Mutating a minibinder against a cobalamin biosynthesis protein

The target is a cobalamin biosynthesis protein from Bacillales.

Target sequence: MTTWNLKGTKSHLFICNGSSCMRKGGEEVTQAVRDEIGLLGLDEEVHTTRTRCNGRCKDACVVIAYPEGTWYRVDSPEIGRQIVRDMHEPILETHKVYQFVNGEMSPNPAASALVGISKKK

Starting binder: GFSEAEIEAAKRVGQEMMREGRREVKAKFGPLSAAQRRARYALADRALEKRKELSLPEFERFMERELAAFIAFVARQ

Here is the predicted structure of the unmutated complex.
Amino acid sequence: MTTWNLKGTKSHLFICNGSSCMRKGGEEVTQAVRDEIGLLGLDEEVHTTRTRCNGRCKDACVVIAYPEGTWYRVDSPEIGRQIVRDMHEPILETHKVYQFVNGEMSPNPAASALVGISKKK
Amino acid sequence: GFSEAEIEAAKRVGQEMMREGRREVKAKFGPLSAAQRRARYALADRALEKRKELSLPEFERFMERELAAFIAFVARQ
């Protein structure tokens, strides 16, 4: 039974471990992200959570970063490591599939993001 | 190669050394510049590579040398 002290956390990464993401390397992404946190000595500043499916399976593997609220398509362990390092690094721009623009979640054209299936009929 | 226990021990040693080094740098020099952050990322890349190649004692010595060099680099800037 574990209850972590979260004081001082600056970033919270939600790492999708849903079935589609796991089939596309989600465990390797999870381990790379967590290993990178350790390699950089950031274990008291970056917290990670494994989630079930987040509803964007075409973007596998999905990683969501808070407080920014950005949704990443993480298609290799290296992209996972890069998110830990510096979310503003130019290489990550083509991996930010959805992000907040003027208070609203929007697909990012630079990532060739799929809008997704309408929730309306 | 190396056993599961040896790999895990090297990961633990590297993590502890980086945490200590980060604490020291922050206390002495404050936030890192962009160039200094990139040097730290390069150190992390080398540590990841060497962790697979070196015995635990060799990896510990490698980490000691790399952290000392990084701290000296930060101190000069």

All structures and outcomes here are computed predictions, untested by experiment.

The first variant combines R22V and R51N. Binder Arg22 lies against target Leu42 and forms a salt bridge with Glu45, while binder Arg51 pairs with target Asp35. Predicted affinity decreases sharply, and no reliable binding pose emerges. Removing two partners for the target's acidic groups is a plausible cause, though their effects cannot be separated.

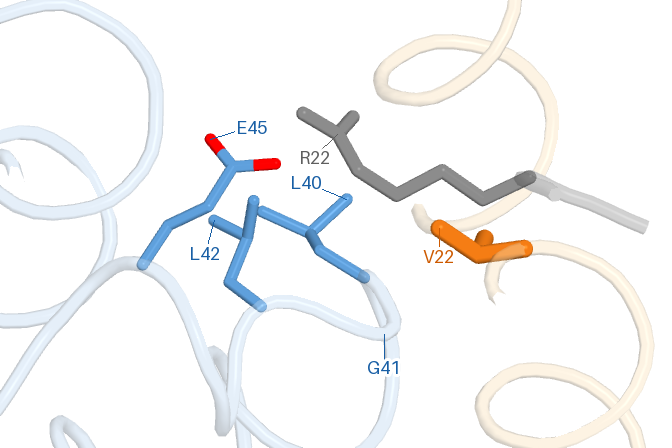
R22V near target Leu42 and Glu45, with the old side chain gray, the new one orange and target residues blue. Throughout, dashed lines are the polar contacts of just the one model drawn; the description keeps to bonds found in a majority of the models.

M18V and L48E change two hydrophobic binder residues that touch target Leu39, with Met18 also reaching Leu40. The modelled interaction gets much weaker, and the binder's placement becomes uncertain. Valine may be too short, and glutamate probably suits a leucine surface poorly.

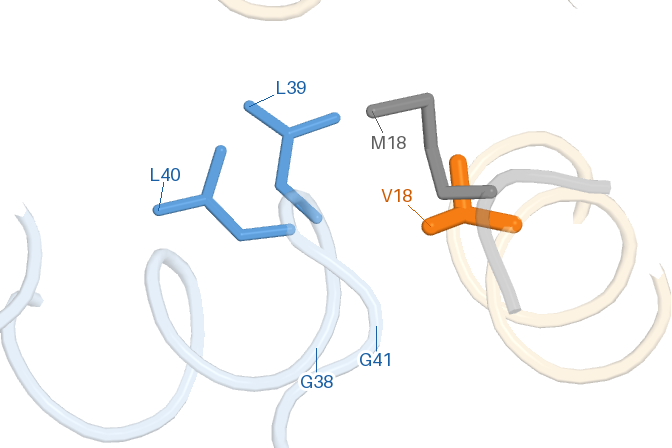
M18V beside target Leu39 and Leu40.

A44W replaces an alanine on the binder's second helix that sits against target Leu39 and Leu40. Predicted affinity drops steeply. No convincing complex forms, suggesting that there is too little room for tryptophan.

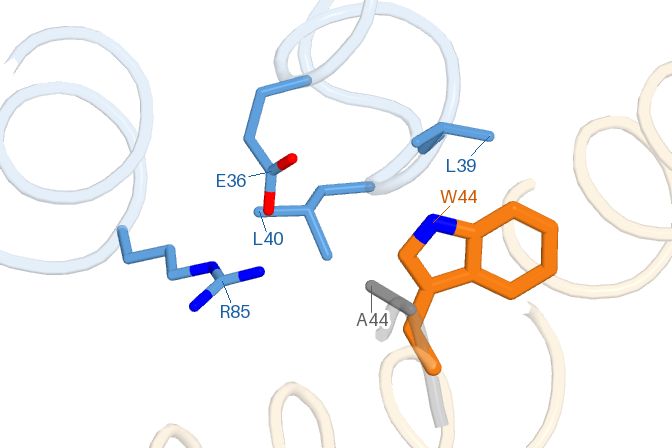
A44W with target Glu36, Leu39, Leu40 and Arg85.

G14Q and A35E alter one position on each of the first two helices, neither in steady contact with the target. The modelled interaction gets stronger, and this becomes the working design. Gln14 only grazes target Leu39 and Glu35 finds no lasting partner, but the binder shifts. Its Arg37 and Arg38 now meet target Met87, and Arg37 hydrogen-bonds to the backbone of target Arg85. Binder Tyr41 gives up its bond to that backbone, Arg22 leaves target Leu42, and Arg51 loses its salt bridge. The new arrangement may explain the gain, but neither mutation can be credited alone.

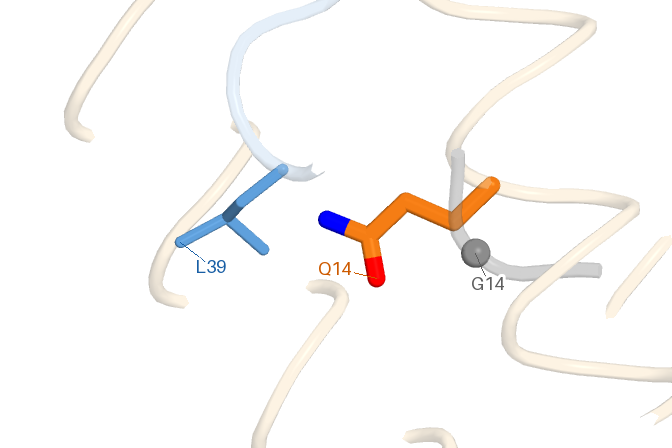
G14Q near target Leu39.

R38V replaces the binder arginine now resting on target Met87. Predicted affinity is essentially unchanged, so Arg38 stays. Valine hardly reaches the methionine, which suggests that this particular contact contributes little.

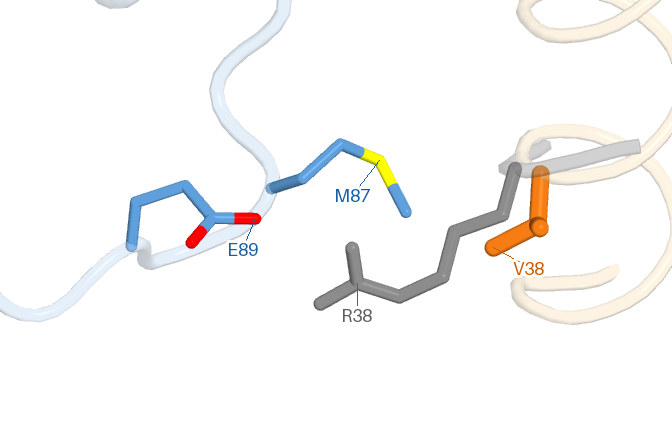
R38V with target Met87 and Glu89.

Next come R22V and A34L. Binder Arg22 pairs with target Glu45, close to the like-charged Lys10, while binder Ala34 brushes target Met87. The modelled interaction weakens. Val22 settles against target Gly41, Leu34 against Met87, and binder Lys26 picks up a salt bridge to Glu45. These gains apparently fall short of replacing a polar contact from position 22.

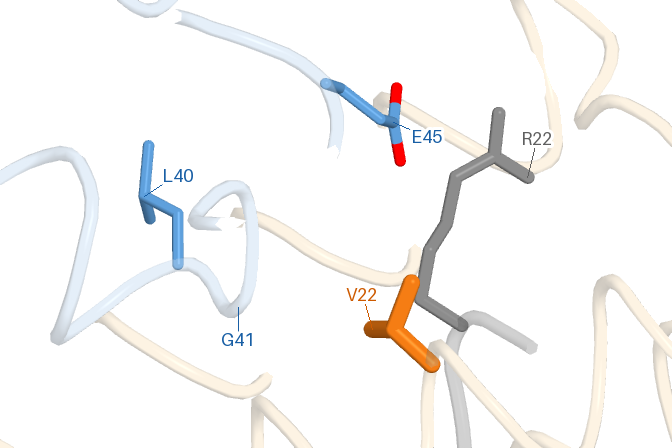
R22V with target Leu40, Gly41 and Glu45.

In the first helix, R23Y changes an arginine that lies along target Glu44 and forms a salt bridge with it. A large decrease in predicted affinity follows, with no dependable pose. The charge pair probably matters, and a neutral ring cannot reproduce it.

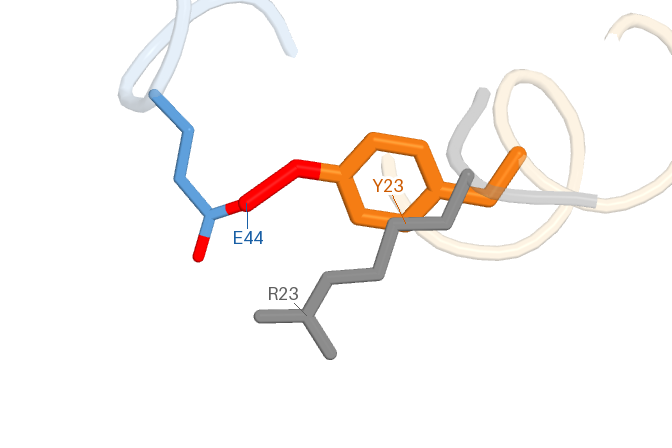
R23Y beside target Glu44.

G21N replaces a first-helix glycine with no consistent target contact. Predicted affinity increases, and the mutation joins the working design. Asn21 has no steady partner either, so its contacts do not explain the gain. Replacing a flexible glycine might stabilize the helix.

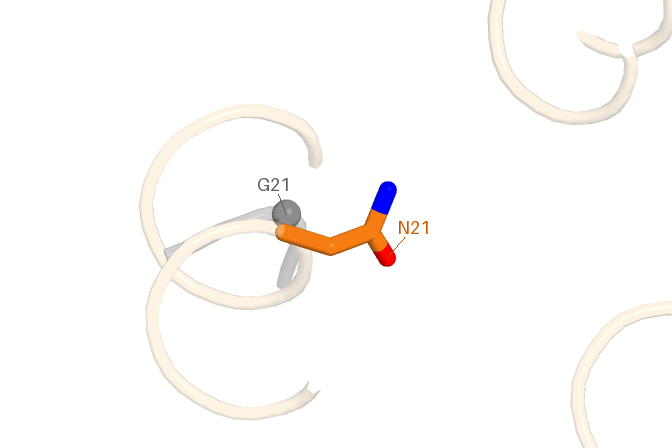
G21N, with no target residue close enough to show.

R22F and A44L change the binder arginine paired with target Glu45 and the alanine now lightly touching target Leu39 and Leu40. The modelled interaction gets far weaker. Phe22 contacts target Gly41, Leu42 and Glu45, Leu44 presses on both leucines, and the backbone bond to target Arg85 passes from binder Arg37 to Tyr41. The lost salt bridge, crowding at position 44, or both could outweigh the added packing.

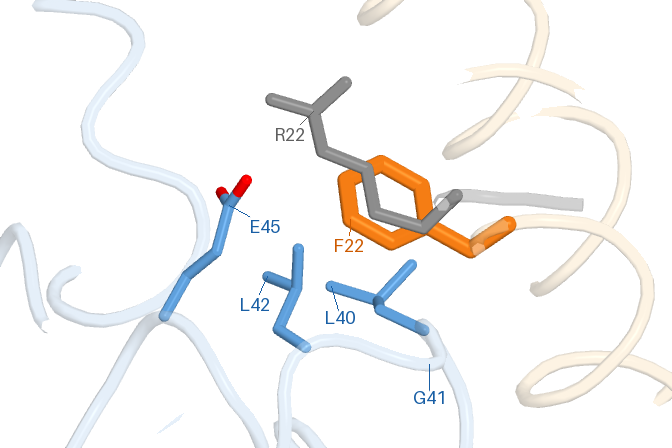
R22F among target Leu40, Gly41, Leu42 and Glu45.

With R40L, the binder residue in question is an arginine hydrogen-bonded to the backbone of target Leu40. Predicted affinity falls a long way. The new leucine makes only glancing contact there, and binder Arg37 loses its contacts with target Arg85 and Met87. A leucine side chain cannot supply the hydrogen bond, which may help position this stretch of the second helix.

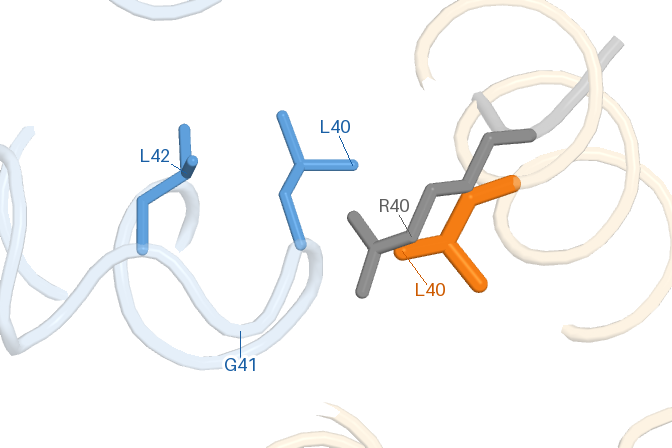
R40L near target Leu40, Gly41 and Leu42.

R23E and A44M replace the binder's salt-bridge partner for target Glu44 and its alanine beside target Leu39 and Leu40. The result is a weaker modelled interaction. Glu23 makes no stable contact, while Met44 meets both leucines and target Glu36. The binder moves, bringing its Arg22 against target residues 39 to 41 but breaking contacts made by its Gln15, Met18 and Arg19. Charge repulsion at position 23 and extra bulk at 44 are both possible causes.

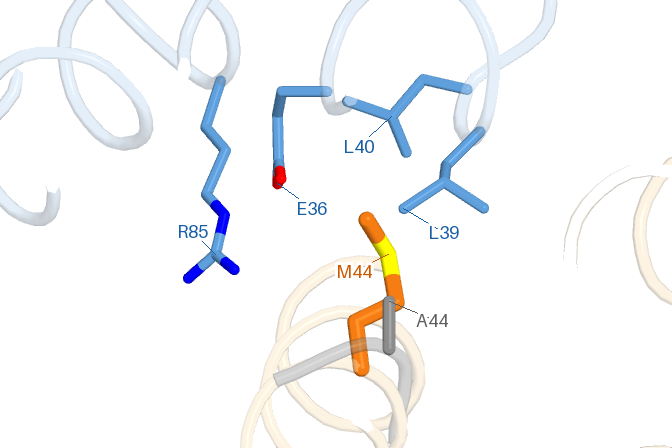
A44M with target Glu36, Leu39 and Leu40, the old binder overlaid on the new pose.

R19M and R40P affect two binder arginines, the first paired with target Asp43 and the second bonded to the target's Leu40 backbone. Predicted affinity decreases greatly, leaving no well-defined complex. Neither replacement can make the original polar contact, and proline may also distort the helix.

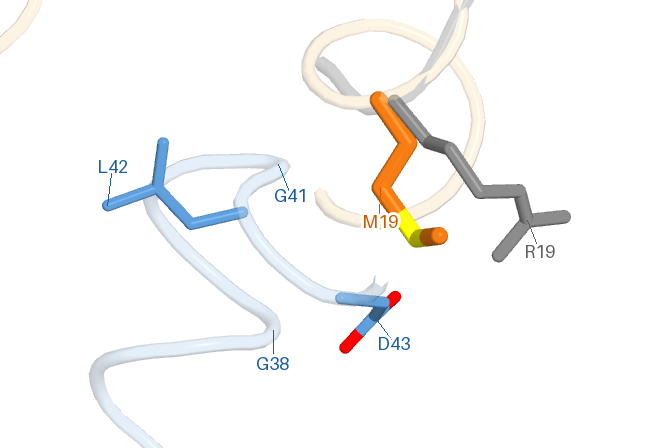
R19M near target Gly41 and Asp43, with the variant overlaid on the earlier pose.

R22Q and K26I replace the two binder residues that form salt bridges with target Glu45. The modelled interaction stays about as strong, and the working design is kept. Gln22 hydrogen-bonds to Glu45 and touches target Gly41, while Ile26 only skims Glu45. Binder Lys11 and Gln14 gain contacts with target Leu39, as does Arg23 with Glu44. A neutral hydrogen-bond donor seems sufficient here, perhaps helped by those additions.

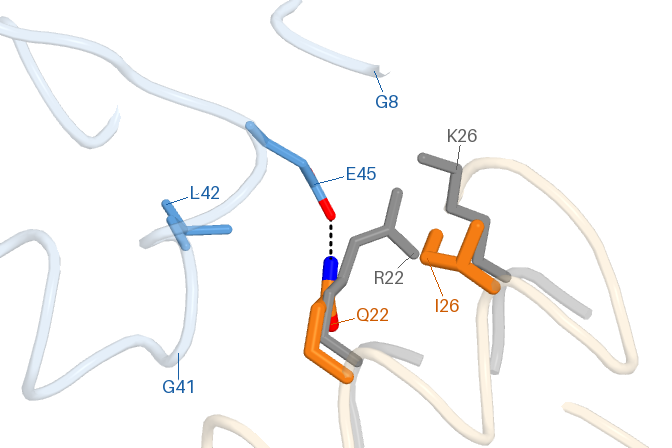
R22Q and K26I with target Gly8, Gly41, Leu42 and Glu45.

R19Y exchanges the binder arginine paired with target Asp43 for tyrosine. Predicted affinity decreases. Tyr19 lies against target Asp43 and Glu44 and hydrogen-bonds to the latter, but this acidic loop appears to prefer a positive charge here.

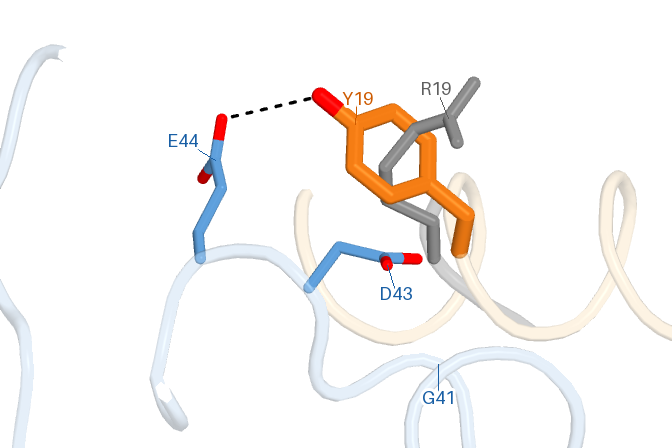
R19Y beside target Gly41, Asp43 and Glu44.

R51E reverses the charge of a binder residue that now just brushes target Leu39. The modelled interaction becomes much weaker. Glu51 keeps that marginal contact, but the surrounding contacts with Leu39 rearrange, and binder Lys11 loses a salt bridge to target Asp35. The new negative charge may repel Asp35 or draw Lys11 away, since electrostatic effects reach beyond direct contact.

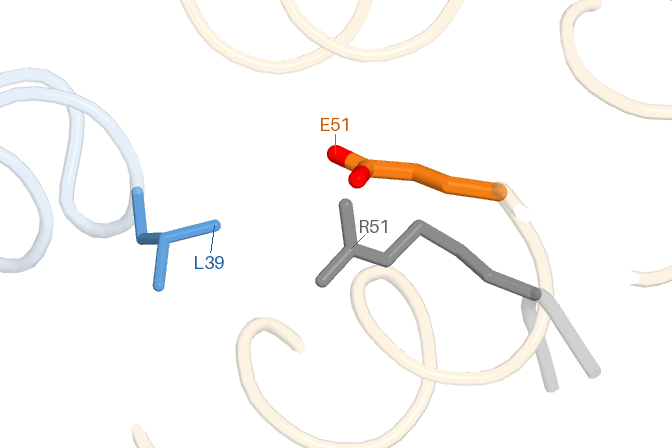
R51E near target Leu39.

R40D and Y41V change neighbors on the second helix. Binder Arg40 bonds to the target's Leu40 backbone, and Tyr41 spans target Leu40, Arg85 and Met87. Predicted affinity is far lower, and the binder cannot be placed reliably. Both shorter side chains probably fail to preserve these contacts.

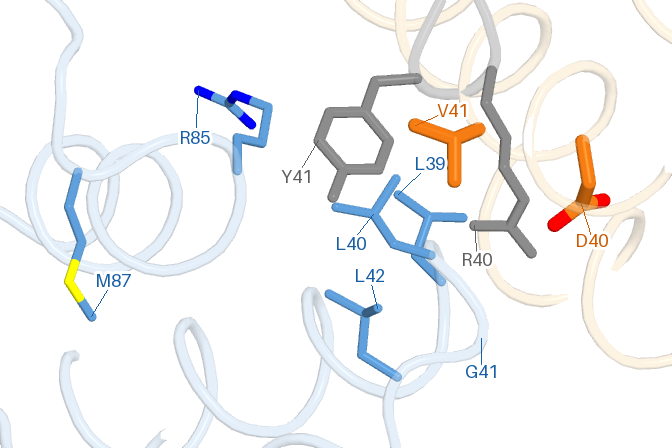
R40D and Y41V with target Leu40, Arg85 and Met87.

R19Y is then combined with R37F. Binder Arg19 pairs with target Asp43, while Arg37 bonds to the backbone of target Arg85 and Asp86 and leans on Met87. The modelled interaction weakens severely. Tyr19 touches target Asp43 and Glu44, and Phe37 meets target Leu42 and His88. Binder Arg38 and Tyr41 lose Met87, and Arg23 loses its salt bridge. Since R19Y alone costs less, losing Arg37 likely adds to the damage.

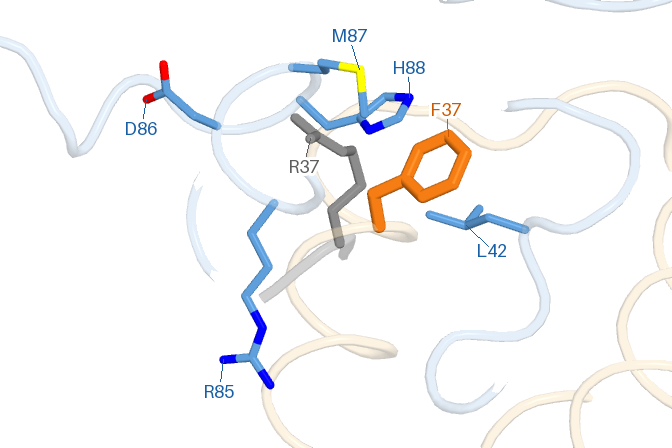
R37F among target Leu42, Arg85, Asp86, Met87 and His88.

R19I and A44F replace the binder's partner for target Asp43 and its alanine next to target Leu39 and Leu40. Predicted affinity again decreases sharply, with no trustworthy pose. A lost charge pair and an oversized side chain would both fit the earlier variants.

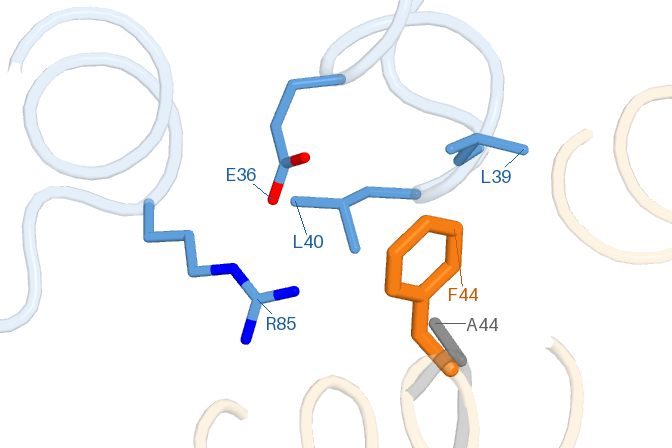
A44F near target Leu39 and Leu40, with the variant overlaid on the earlier pose.

The best design overall carries G14Q, A35E and G21N. Its interface is confidently modelled, and its predicted affinity is far higher than the starting binder's.

Final binder: GFSEAEIEAAKRVQQEMMRENRREVKAKFGPLSAEQRRARYALADRALEKRKELSLPEFERFMERELAAFIAFVARQ

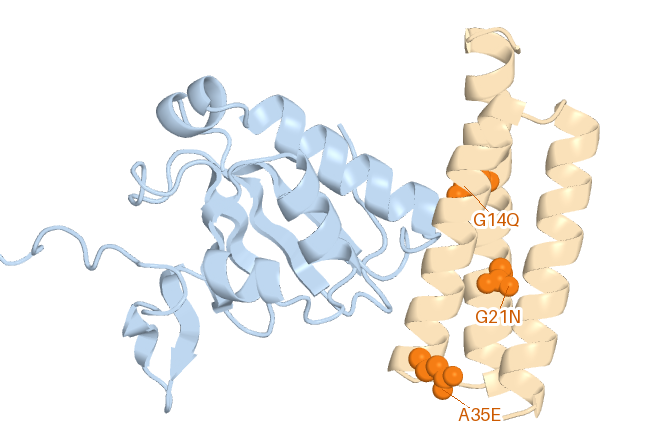
The final complex, with the target pale blue, the binder pale orange and side chains that differ from the start as orange spheres.

The predictions favor a binder that covers target Leu39 and Leu40 and surrounds them with polar contacts. Binder Gln14, Gln15, Met18 and Tyr41 provide that cover, and position 44 is best left small, since every variant enlarging it fares worse. The target's acidic loop calls for arginines at binder positions 19 and 23, facing Asp43 and Glu44, and a charged or hydrogen-bonding partner for Glu45 at position 22. Binder Arg37 and Arg40 hold the target backbone, while Lys11 and Asp45 pair with target Asp35 and Arg85, respectively.

The models disfavor trading the polar contacts at binder positions 19, 23, 37 and 40 for hydrophobic packing, or placing an acid at 51. They tolerate change at 38, and both improving variants replace a helical glycine with no steady target contact, so such positions also deserve attention.